# Nanobody variants against a bacterial polymerase nucleotidyl transferase domain-containing protein

The target was a bacterial polymerase nucleotidyl transferase domain-containing protein.

Target sequence: MDIDFEMEIKSITAQIVQKYGPEKIILFGSAARGAVGPDSDADFLIIKSQTPYYGADRIRELSRLIDRDIPVDFLVYRPEEFEKRPQMGDPFLKAILKEGKVLYG

Starting nanobody, numbered sequentially along the chain: DVQLVESGGGLVQAGGSLRLSCAASGFTLSDYSMYWGRQAPGKGREWVSGIYWSEGNTAYASSVKGRFTISRDNAKNTLYLQMNNLKPEDTALYYCARKRGSSGGRYKPNYWGQGTQVTVSS

This is the structural model for those sequences.
Amino acid sequence: MDIDFEMEIKSITAQIVQKYGPEKIILFGSAARGAVGPDSDADFLIIKSQTPYYGADRIRELSRLIDRDIPVDFLVYRPEEFEKRPQMGDPFLKAILKEGKVLYG
Amino acid sequence: DVQLVESGGGLVQAGGSLRLSCAASGFTLSDYSMYWGRQAPGKGREWVSGIYWSEGNTAYASSVKGRFTISRDNAKNTLYLQMNNLKPEDTALYYCARKRGSSGGRYKPNYWGQGTQVTVSS
Repeated sequence: MDIDFEMEIKSITAQIVQKYGPEKIILFGSAARGAVGPDSDADFLIIKSQTPYYGADRIRELSRLIDRDIPVDFLVYRPEEFEKRPQMGDPFLKAILKEGKVLYG
Repeated sequence: DVQLVESGGGLVQAGGSLRLSCAASGFTLSDYSMYWGRQAPGKGREWVSGIYWSEGNTAYASSVKGRFTISRDNAKNTLYLQMNNLKPEDTALYYCARKRGSSGGRYKPNYWGQGTQVTVSS
């Protein structure tokens, strides 16, 4: 993994922990697999109990707090949402559970 | 042109303190987010701390939180890392970096200094 990209991942993670206060942070997608290039983005799944009802509001709230210089995608689930989706056979969540990297929690 | 010059490293006993400096030239330090990183012998480079352009925002690696403090002096255009309660595992070459920023999906490298050596004896 490119060192500047890895440093940015660690910076983003520390900011989320210290400013947003989630229960868990999981890196997924190409960054978690180590398949990153100059145009790569980072995909973060954030587990947090106390969030707005709508997903877009969750992402907006989080995005205002975090300084980043790479493209990021945030996905914010409540714990119960995270627990229920594997039972549905969700291929997206299966990939996260198989290849995701727990950064916090 | 952008230059970052670290200083203040040295040999110190465990439990001791050091303050590292990163003198910036070619840009106004307070306009950018800045990092400290370190590299121990035989290991990859580790992120240590960041200070972000928004007022009062800092973040620390868990291994140093509570012991290290990042700060800056805008009048001197200088970034600092105050390191207290030093441990042998803090031994590393310490680098400062200016984030270049990326928007629209294109990543660009940070600007890095050459580093200053910190050695903590047991």

All structures and rankings here are computer predictions of binding, not measurements.

## CDR3 and the target's N-terminal end

Step 1 introduced p.Tyr35Arg, p.Ser102Lys and p.Tyr107Val into the binder, and the variant ranked lower than the start. It could not be placed reliably on the target. Tyr107 had hydrogen-bonded to the backbone of target Asp4 and Phe5 and lain against both and Ile70, while Tyr35 had touched target Met7. Valine lacks tyrosine's reach and hydroxyl, a plausible cost, although no single mutation could be blamed.

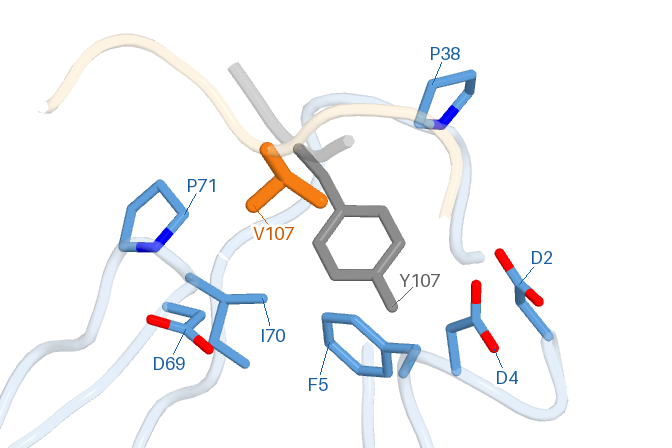
The p.Tyr107Val site, with the old side chain gray, the new one orange, and target residues including Asp4, Phe5 and Ile70 blue. Here and below, any dashes link polar atoms that lie close in one sampled model; the text goes by what most predictions agree on, which may be fewer bonds.

Step 2 paired p.Pro109Gly with p.Asn110Leu and ranked higher, becoming the running best. Leu110 kept asparagine's backbone hydrogen bond and packing with target Asp4 and also reached Met7, a natural partner for a nonpolar side chain. Position 109 only grazed target Asp4 before and after, though glycine's flexibility may also have helped.

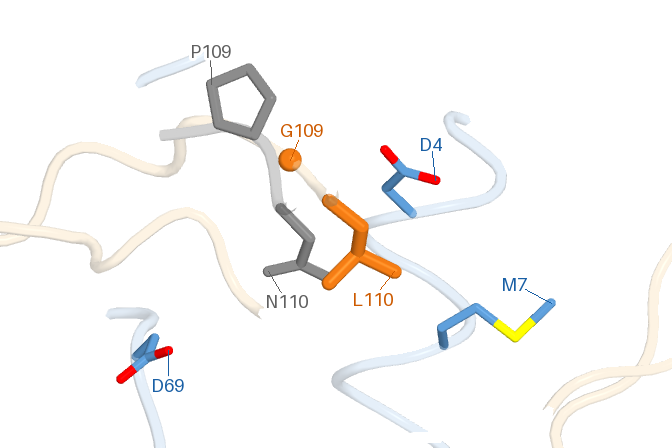
Mutations p.Asn110Leu and p.Pro109Gly beside target Asp4, Met7 and Asp69.

Step 3 combined p.Asn57Leu, p.Arg106Thr and p.Leu110Ile. The variant ranked far lower and was set aside. In the running best, Asn57 had rested against target Lys19, Arg106 had skimmed Asp39, and Leu110 had covered Asp4 and Met7. Isoleucine branches closer to the backbone and might have fitted poorly, but without a dependable model of the complex the cause remained open.

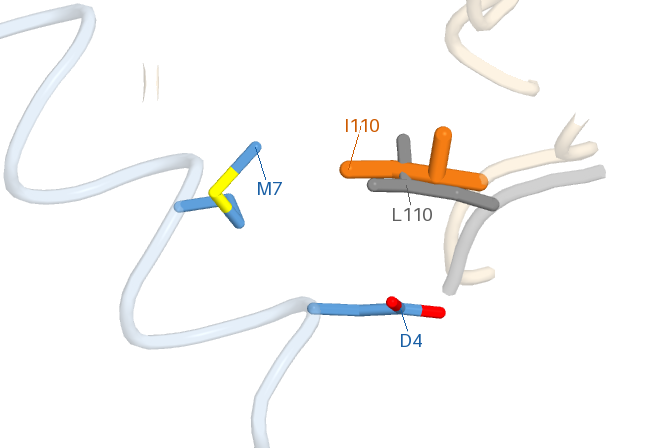
Mutation p.Leu110Ile beside target Asp4 and Met7.

With p.Gly105Tyr, p.Gly109Ile and p.Leu110Phe, step 4 ranked far lower. Tyr105 gained packing with target Ile70 and Pro71, Ile109 met Asp4, and the backbone of binder Arg100 bonded to target Asp69. However, position 110 lost its backbone hydrogen bond to target Asp4, and Tyr107 lost its hold on Phe5 and its packing against Asp4. The added bulk may have displaced the loop from more valuable contacts.

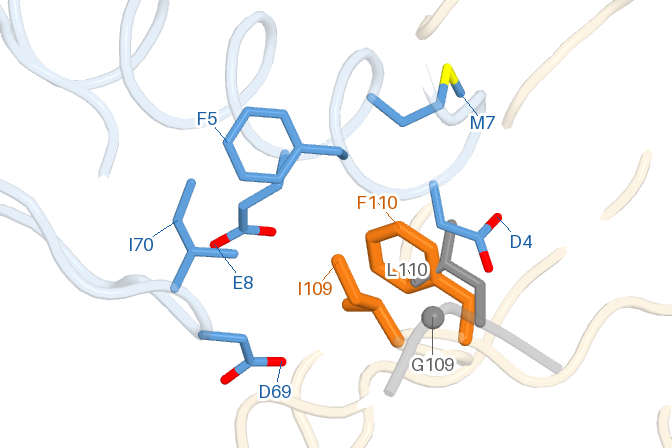
Mutations p.Leu110Phe and p.Gly109Ile near target Asp4, Phe5 and Met7.

Step 5 tried p.Gly105Tyr, p.Arg106Gly and p.Leu110Phe, which together ranked lower. Here Phe110 retained the backbone bond to target Asp4 but no longer lay against Met7. Tyr105 found no lasting partner, and Gly106 only brushed target Pro38 and Asp39, so apparently nothing made up for the lost methionine contact.

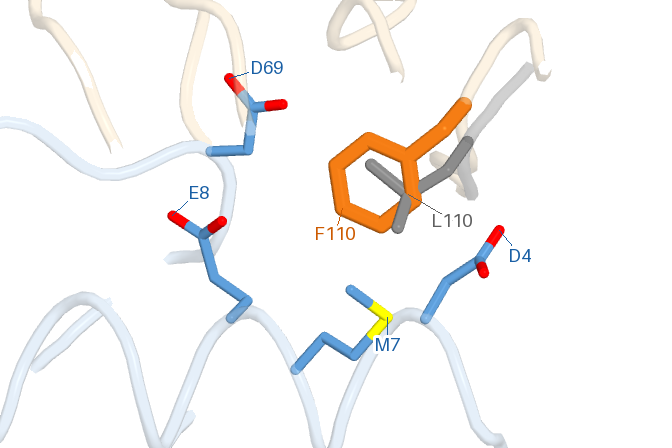
Mutation p.Leu110Phe with target Asp4, Met7, Glu8 and Asp69.

## Along the target helix, from Asp4 to Lys19

In step 6, p.Tyr52Gln alone ranked lower than the running best, still the step 2 design. Glutamine preserved this CDR2 position's packing against target Gln15 and Asp67 but lost the hydrogen bond to Ser11. Elsewhere, binder Arg45 left target Ile3 and Met7, and binder Lys99 lost its salt bridge to Asp67. The rigid tyrosine may therefore have helped seat the wider interface.

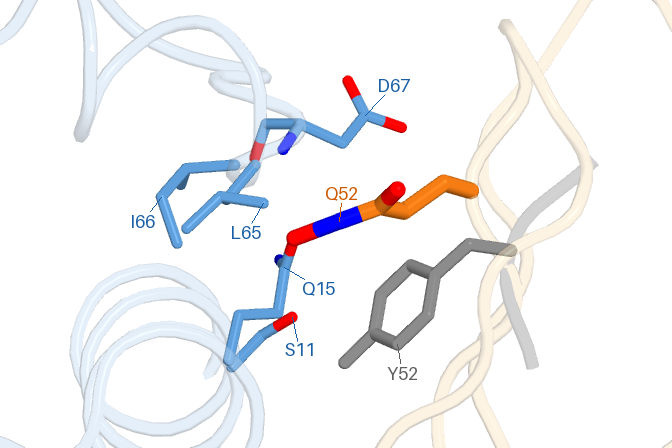
Mutation p.Tyr52Gln among target Ser11, Gln15 and Asp67.

Step 7 brought together p.Tyr35Asn, p.Tyr52Ala and p.Gly109Lys and ranked far lower, yielding no trustworthy bound arrangement. In the running best, Tyr35 of CDR1 had hydrogen-bonded to target Glu8 and Ser11, and Tyr52 to Ser11. The shorter replacements probably could not span the gap to the helix, although the lysine's effect could not be separated from theirs.

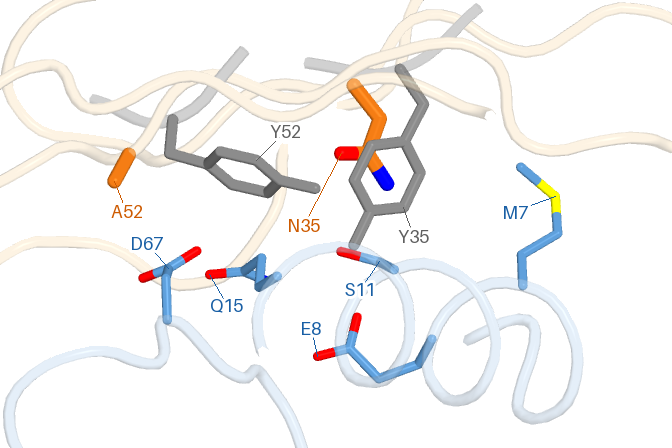
Mutations p.Tyr52Ala and p.Tyr35Asn with target Glu8, Ser11, Gln15 and Asp67.

The single mutation of step 8, p.Leu110Trp, ranked lower. Tryptophan kept leucine's contacts with target Asp4 and Met7 and even extended to Glu8. The contacts did not explain the decline, though a large ring may have been awkward beside these acidic residues.

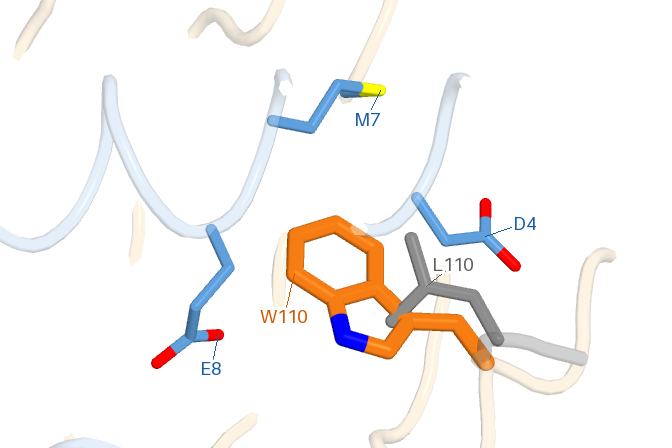
Mutation p.Leu110Trp beside target Asp4, Met7 and Glu8.

When step 9 introduced p.Tyr35Lys and p.Asn57Asp, the design ranked far lower, and its position on the target became uncertain. Both charges looked complementary, since Tyr35 had bonded to target Glu8 and Asn57 had touched target Lys19. Charge matching may have been a poor substitute for a ring that both packed and held a hydroxyl in place, but the aspartate could also have contributed.

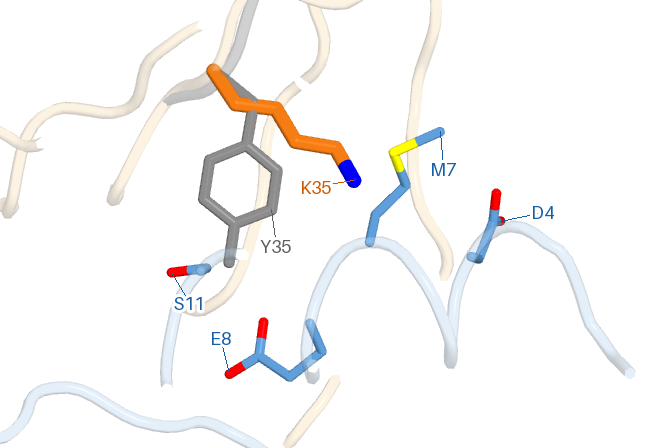
Mutation p.Tyr35Lys, laid onto the earlier design's pose, near target Met7, Glu8 and Ser11.

## The target's Asp67 to Pro71 loop and the neighbouring helix

Step 10 made one mutation in CDR3, p.Ser102Tyr, and ranked far higher, becoming the running best. Serine had scarcely reached target Asp69, whereas tyrosine lay against Pro71. The backbone of binder Gly101 also bonded to target Asp69, and Arg106 and Tyr107 settled against target Pro38. Aromatic rings pack well against proline, and these gains apparently outweighed losing Arg45's contact with target Ile3 and Tyr107's bond to Phe5.

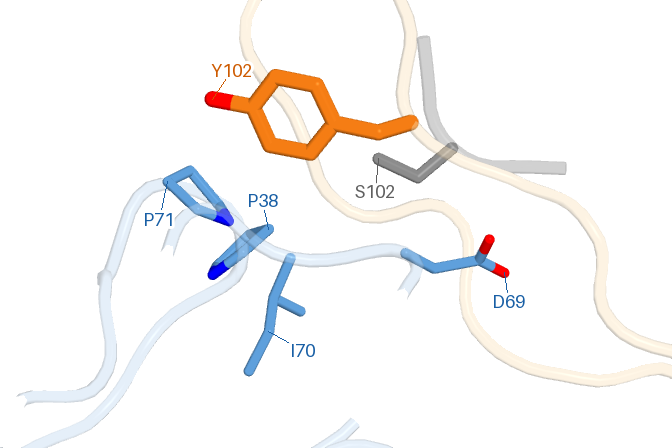
Mutation p.Ser102Tyr with target Pro38, Asp69, Ile70 and Pro71.

On its own in step 11, p.Leu110Phe ranked far lower. The ring still touched target Asp4 and Met7, but the backbone hydrogen bond to Asp4 disappeared. Aromatic variants at 110 that kept this bond, in steps 5 and 8, had fallen less steeply, suggesting that both the bond and the side chain's fit mattered.

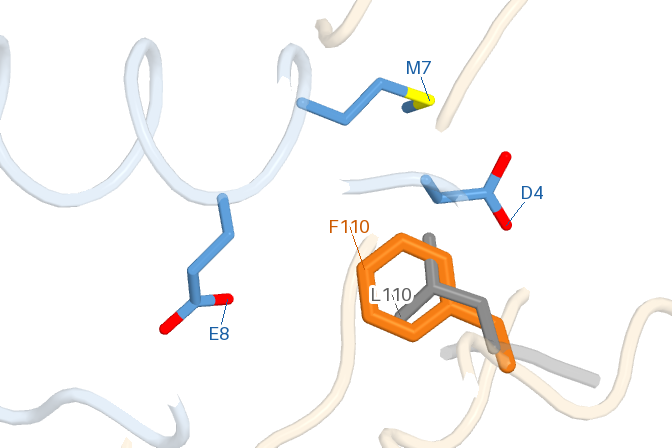
Mutation p.Leu110Phe beside target Asp4, Met7 and Glu8.

Step 12, p.Tyr102Arg, ranked lower. Arginine gave up target Pro71 to lie along Asp69 and hydrogen-bond to its backbone, while binder Arg45 regained target Ile3. Taken with the original serine, this suggested that ring packing on the proline was worth more here than a polar contact.

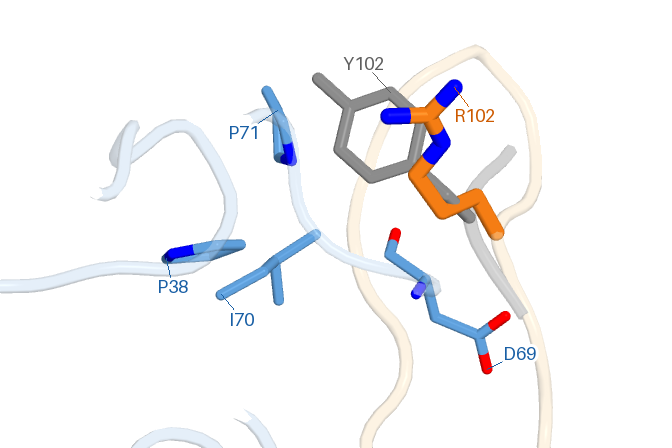
Mutation p.Tyr102Arg near target Asp69, Ile70 and Pro71.

Step 13 placed p.Ser33Arg in CDR1 and ranked far lower, with no convincing complex predicted. The small serine had hydrogen-bonded to target Asp67. Arginine could in principle pair with that acid, so a lack of room was a likelier explanation than unsuitable charge.

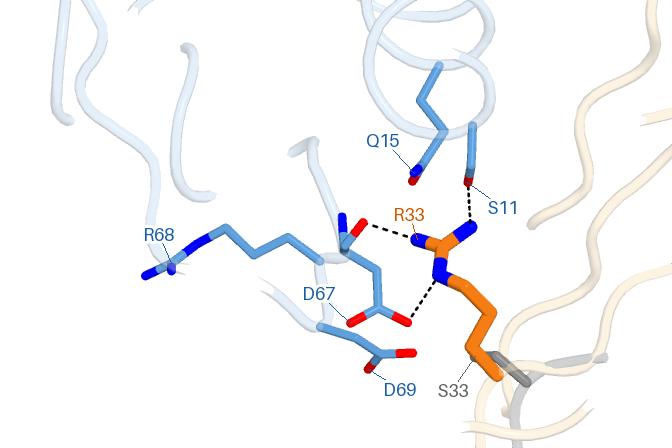
Mutation p.Ser33Arg near target Asp67, Arg68 and Asp69.

Carrying p.Trp53Lys, p.Lys99Pro and p.Gly101Glu, the step 14 variant ranked higher and became the running best. Pro99 still rested against target Asp69 but gave up lysine's salt bridges to Glu8, Asp67 and Asp69. Position 101 lost its backbone bond to Asp69, and position 53 remained at the fringe of Asp67.

Meanwhile, binder Ser33 switched its hydrogen bond from target Asp67 to Asp69, and Tyr35 exchanged its bond to Ser11 for one to Asp69 and packed against Glu8. Proline may have stiffened CDR3 and made room for this rearrangement, but the credit belonged to the mutations as a set.

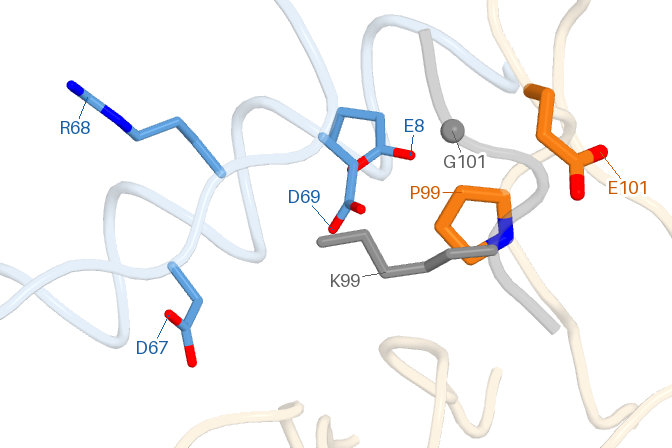
Mutations p.Lys99Pro and p.Gly101Glu with target Glu8, Asp67 and Asp69.

## CDR3 around target Pro38 and Asp39

Step 15, p.Arg106Gly, left the ranking about level, and the running best kept its arginine. Glycine lost the salt bridge to target Asp39 and most of the contact with Pro38, from which binder Tyr107 also withdrew. These interactions seemed to add little, perhaps because water competes well for exposed charges.

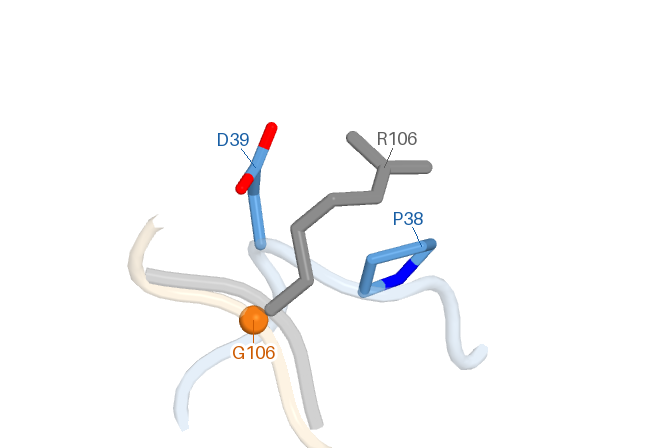
Mutation p.Arg106Gly beside target Pro38 and Asp39.

In step 16, p.Tyr52Phe, p.Tyr102His and p.Gly109Pro together ranked far lower. Phe52 kept its packing but had no hydroxyl for target Ser11, and Pro109 made no steady contact. His102 left target Ile70, stayed on Pro71, and formed hydrogen bonds to Asp39 and the Asp69 backbone.

Elsewhere, binder Lys53 gained bonds to target Asp67 and Asp69, Tyr35 turned from Asp69 back to Ser11, Pro99 left Asp69, and Arg45 left Met7. The new polar contacts apparently did not repay the losses, though no mutation was isolated as the cause.

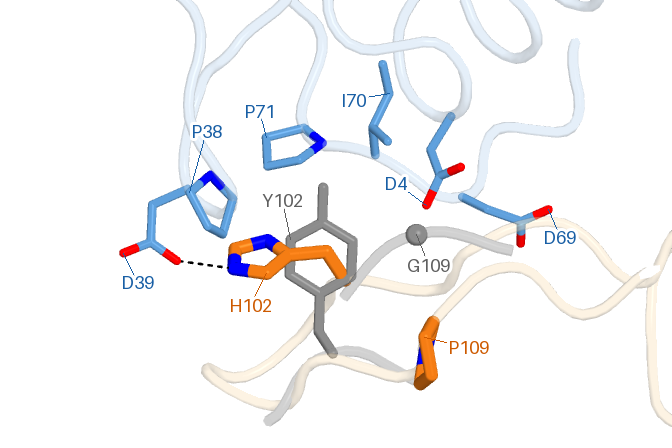
Mutations p.Tyr102His and p.Gly109Pro with target Asp4, Asp39, Asp69 and Pro71.

Step 17 joined p.Gly105Tyr to p.Arg106Gly and ranked about the same, so the running best stood. Both new residues only skirted target Pro38. The salt bridge to target Asp39 vanished, as did the packing of binder Tyr102 against Ile70 and Tyr107 against Pro38, again suggesting that these contacts were dispensable.

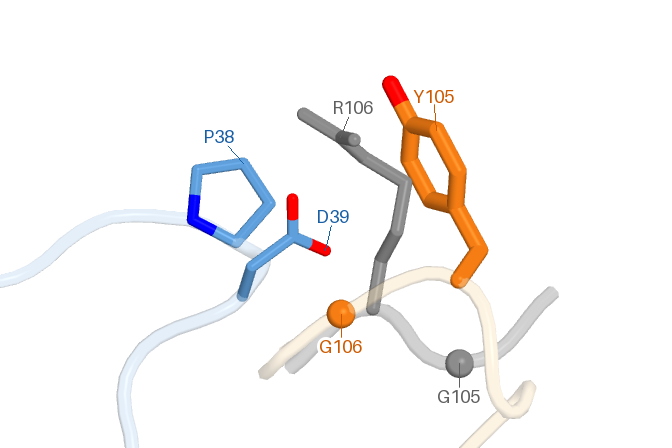
Mutations p.Arg106Gly and p.Gly105Tyr beside target Pro38 and Asp39.

## The whole interface

The best design overall came from step 14 and carried p.Trp53Lys, p.Lys99Pro, p.Gly101Glu, p.Ser102Tyr, p.Pro109Gly and p.Asn110Leu. It ranked far higher than the start, and its interface was predicted with confidence.

Its sequence: DVQLVESGGGLVQAGGSLRLSCAASGFTLSDYSMYWGRQAPGKGREWVSGIYKSEGNTAYASSVKGRFTISRDNAKNTLYLQMNNLKPEDTALYYCARPREYSGGRYKGLYWGQGTQVTVSS

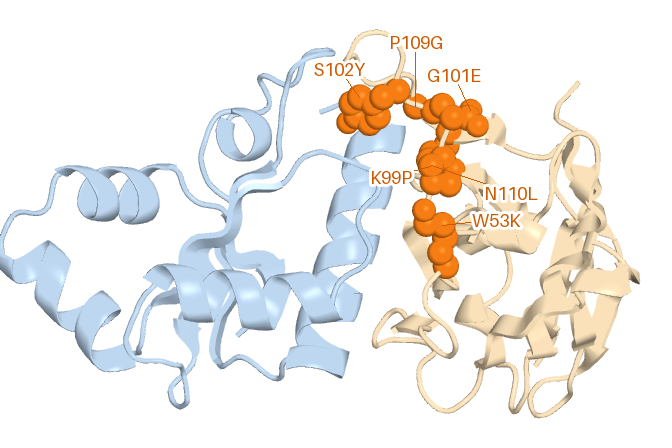
The whole complex, with the target pale blue, the binder pale orange, and side chains that differ from the start as orange spheres.

The predictions favored a binder that covered both the target's N-terminal helix and its Asp67 to Pro71 loop. Single mutations gave the clearest preferences: tyrosine at binder position 102 against target Pro71, leucine at 110 against Met7 with its backbone bonded to Asp4, tyrosine at 52 reaching Ser11, and a small serine at 33 beside the acidic loop.

Support for binder Tyr35, bonded to target Glu8 and Asp69, and Tyr107, bonded to the backbone of Asp4 and Phe5, came only from combined mutations. The same held for binder Gly109 and the set of Lys53, Pro99 and Glu101. Framework Trp47 lay along the target helix and binder Asn57 bonded to Gln15, Lys19 and Asp67, but the former was never varied and the latter never varied alone.

The predictions disfavored aromatic bulk at binder position 110, arginine at 33 or 102, and combinations that removed the interface tyrosines, while tolerating glycine at 106 with or without tyrosine at 105. Although this target surface was rich in acidic residues, the models generally favored well-fitted packing and well-placed hydroxyls over added positive charge.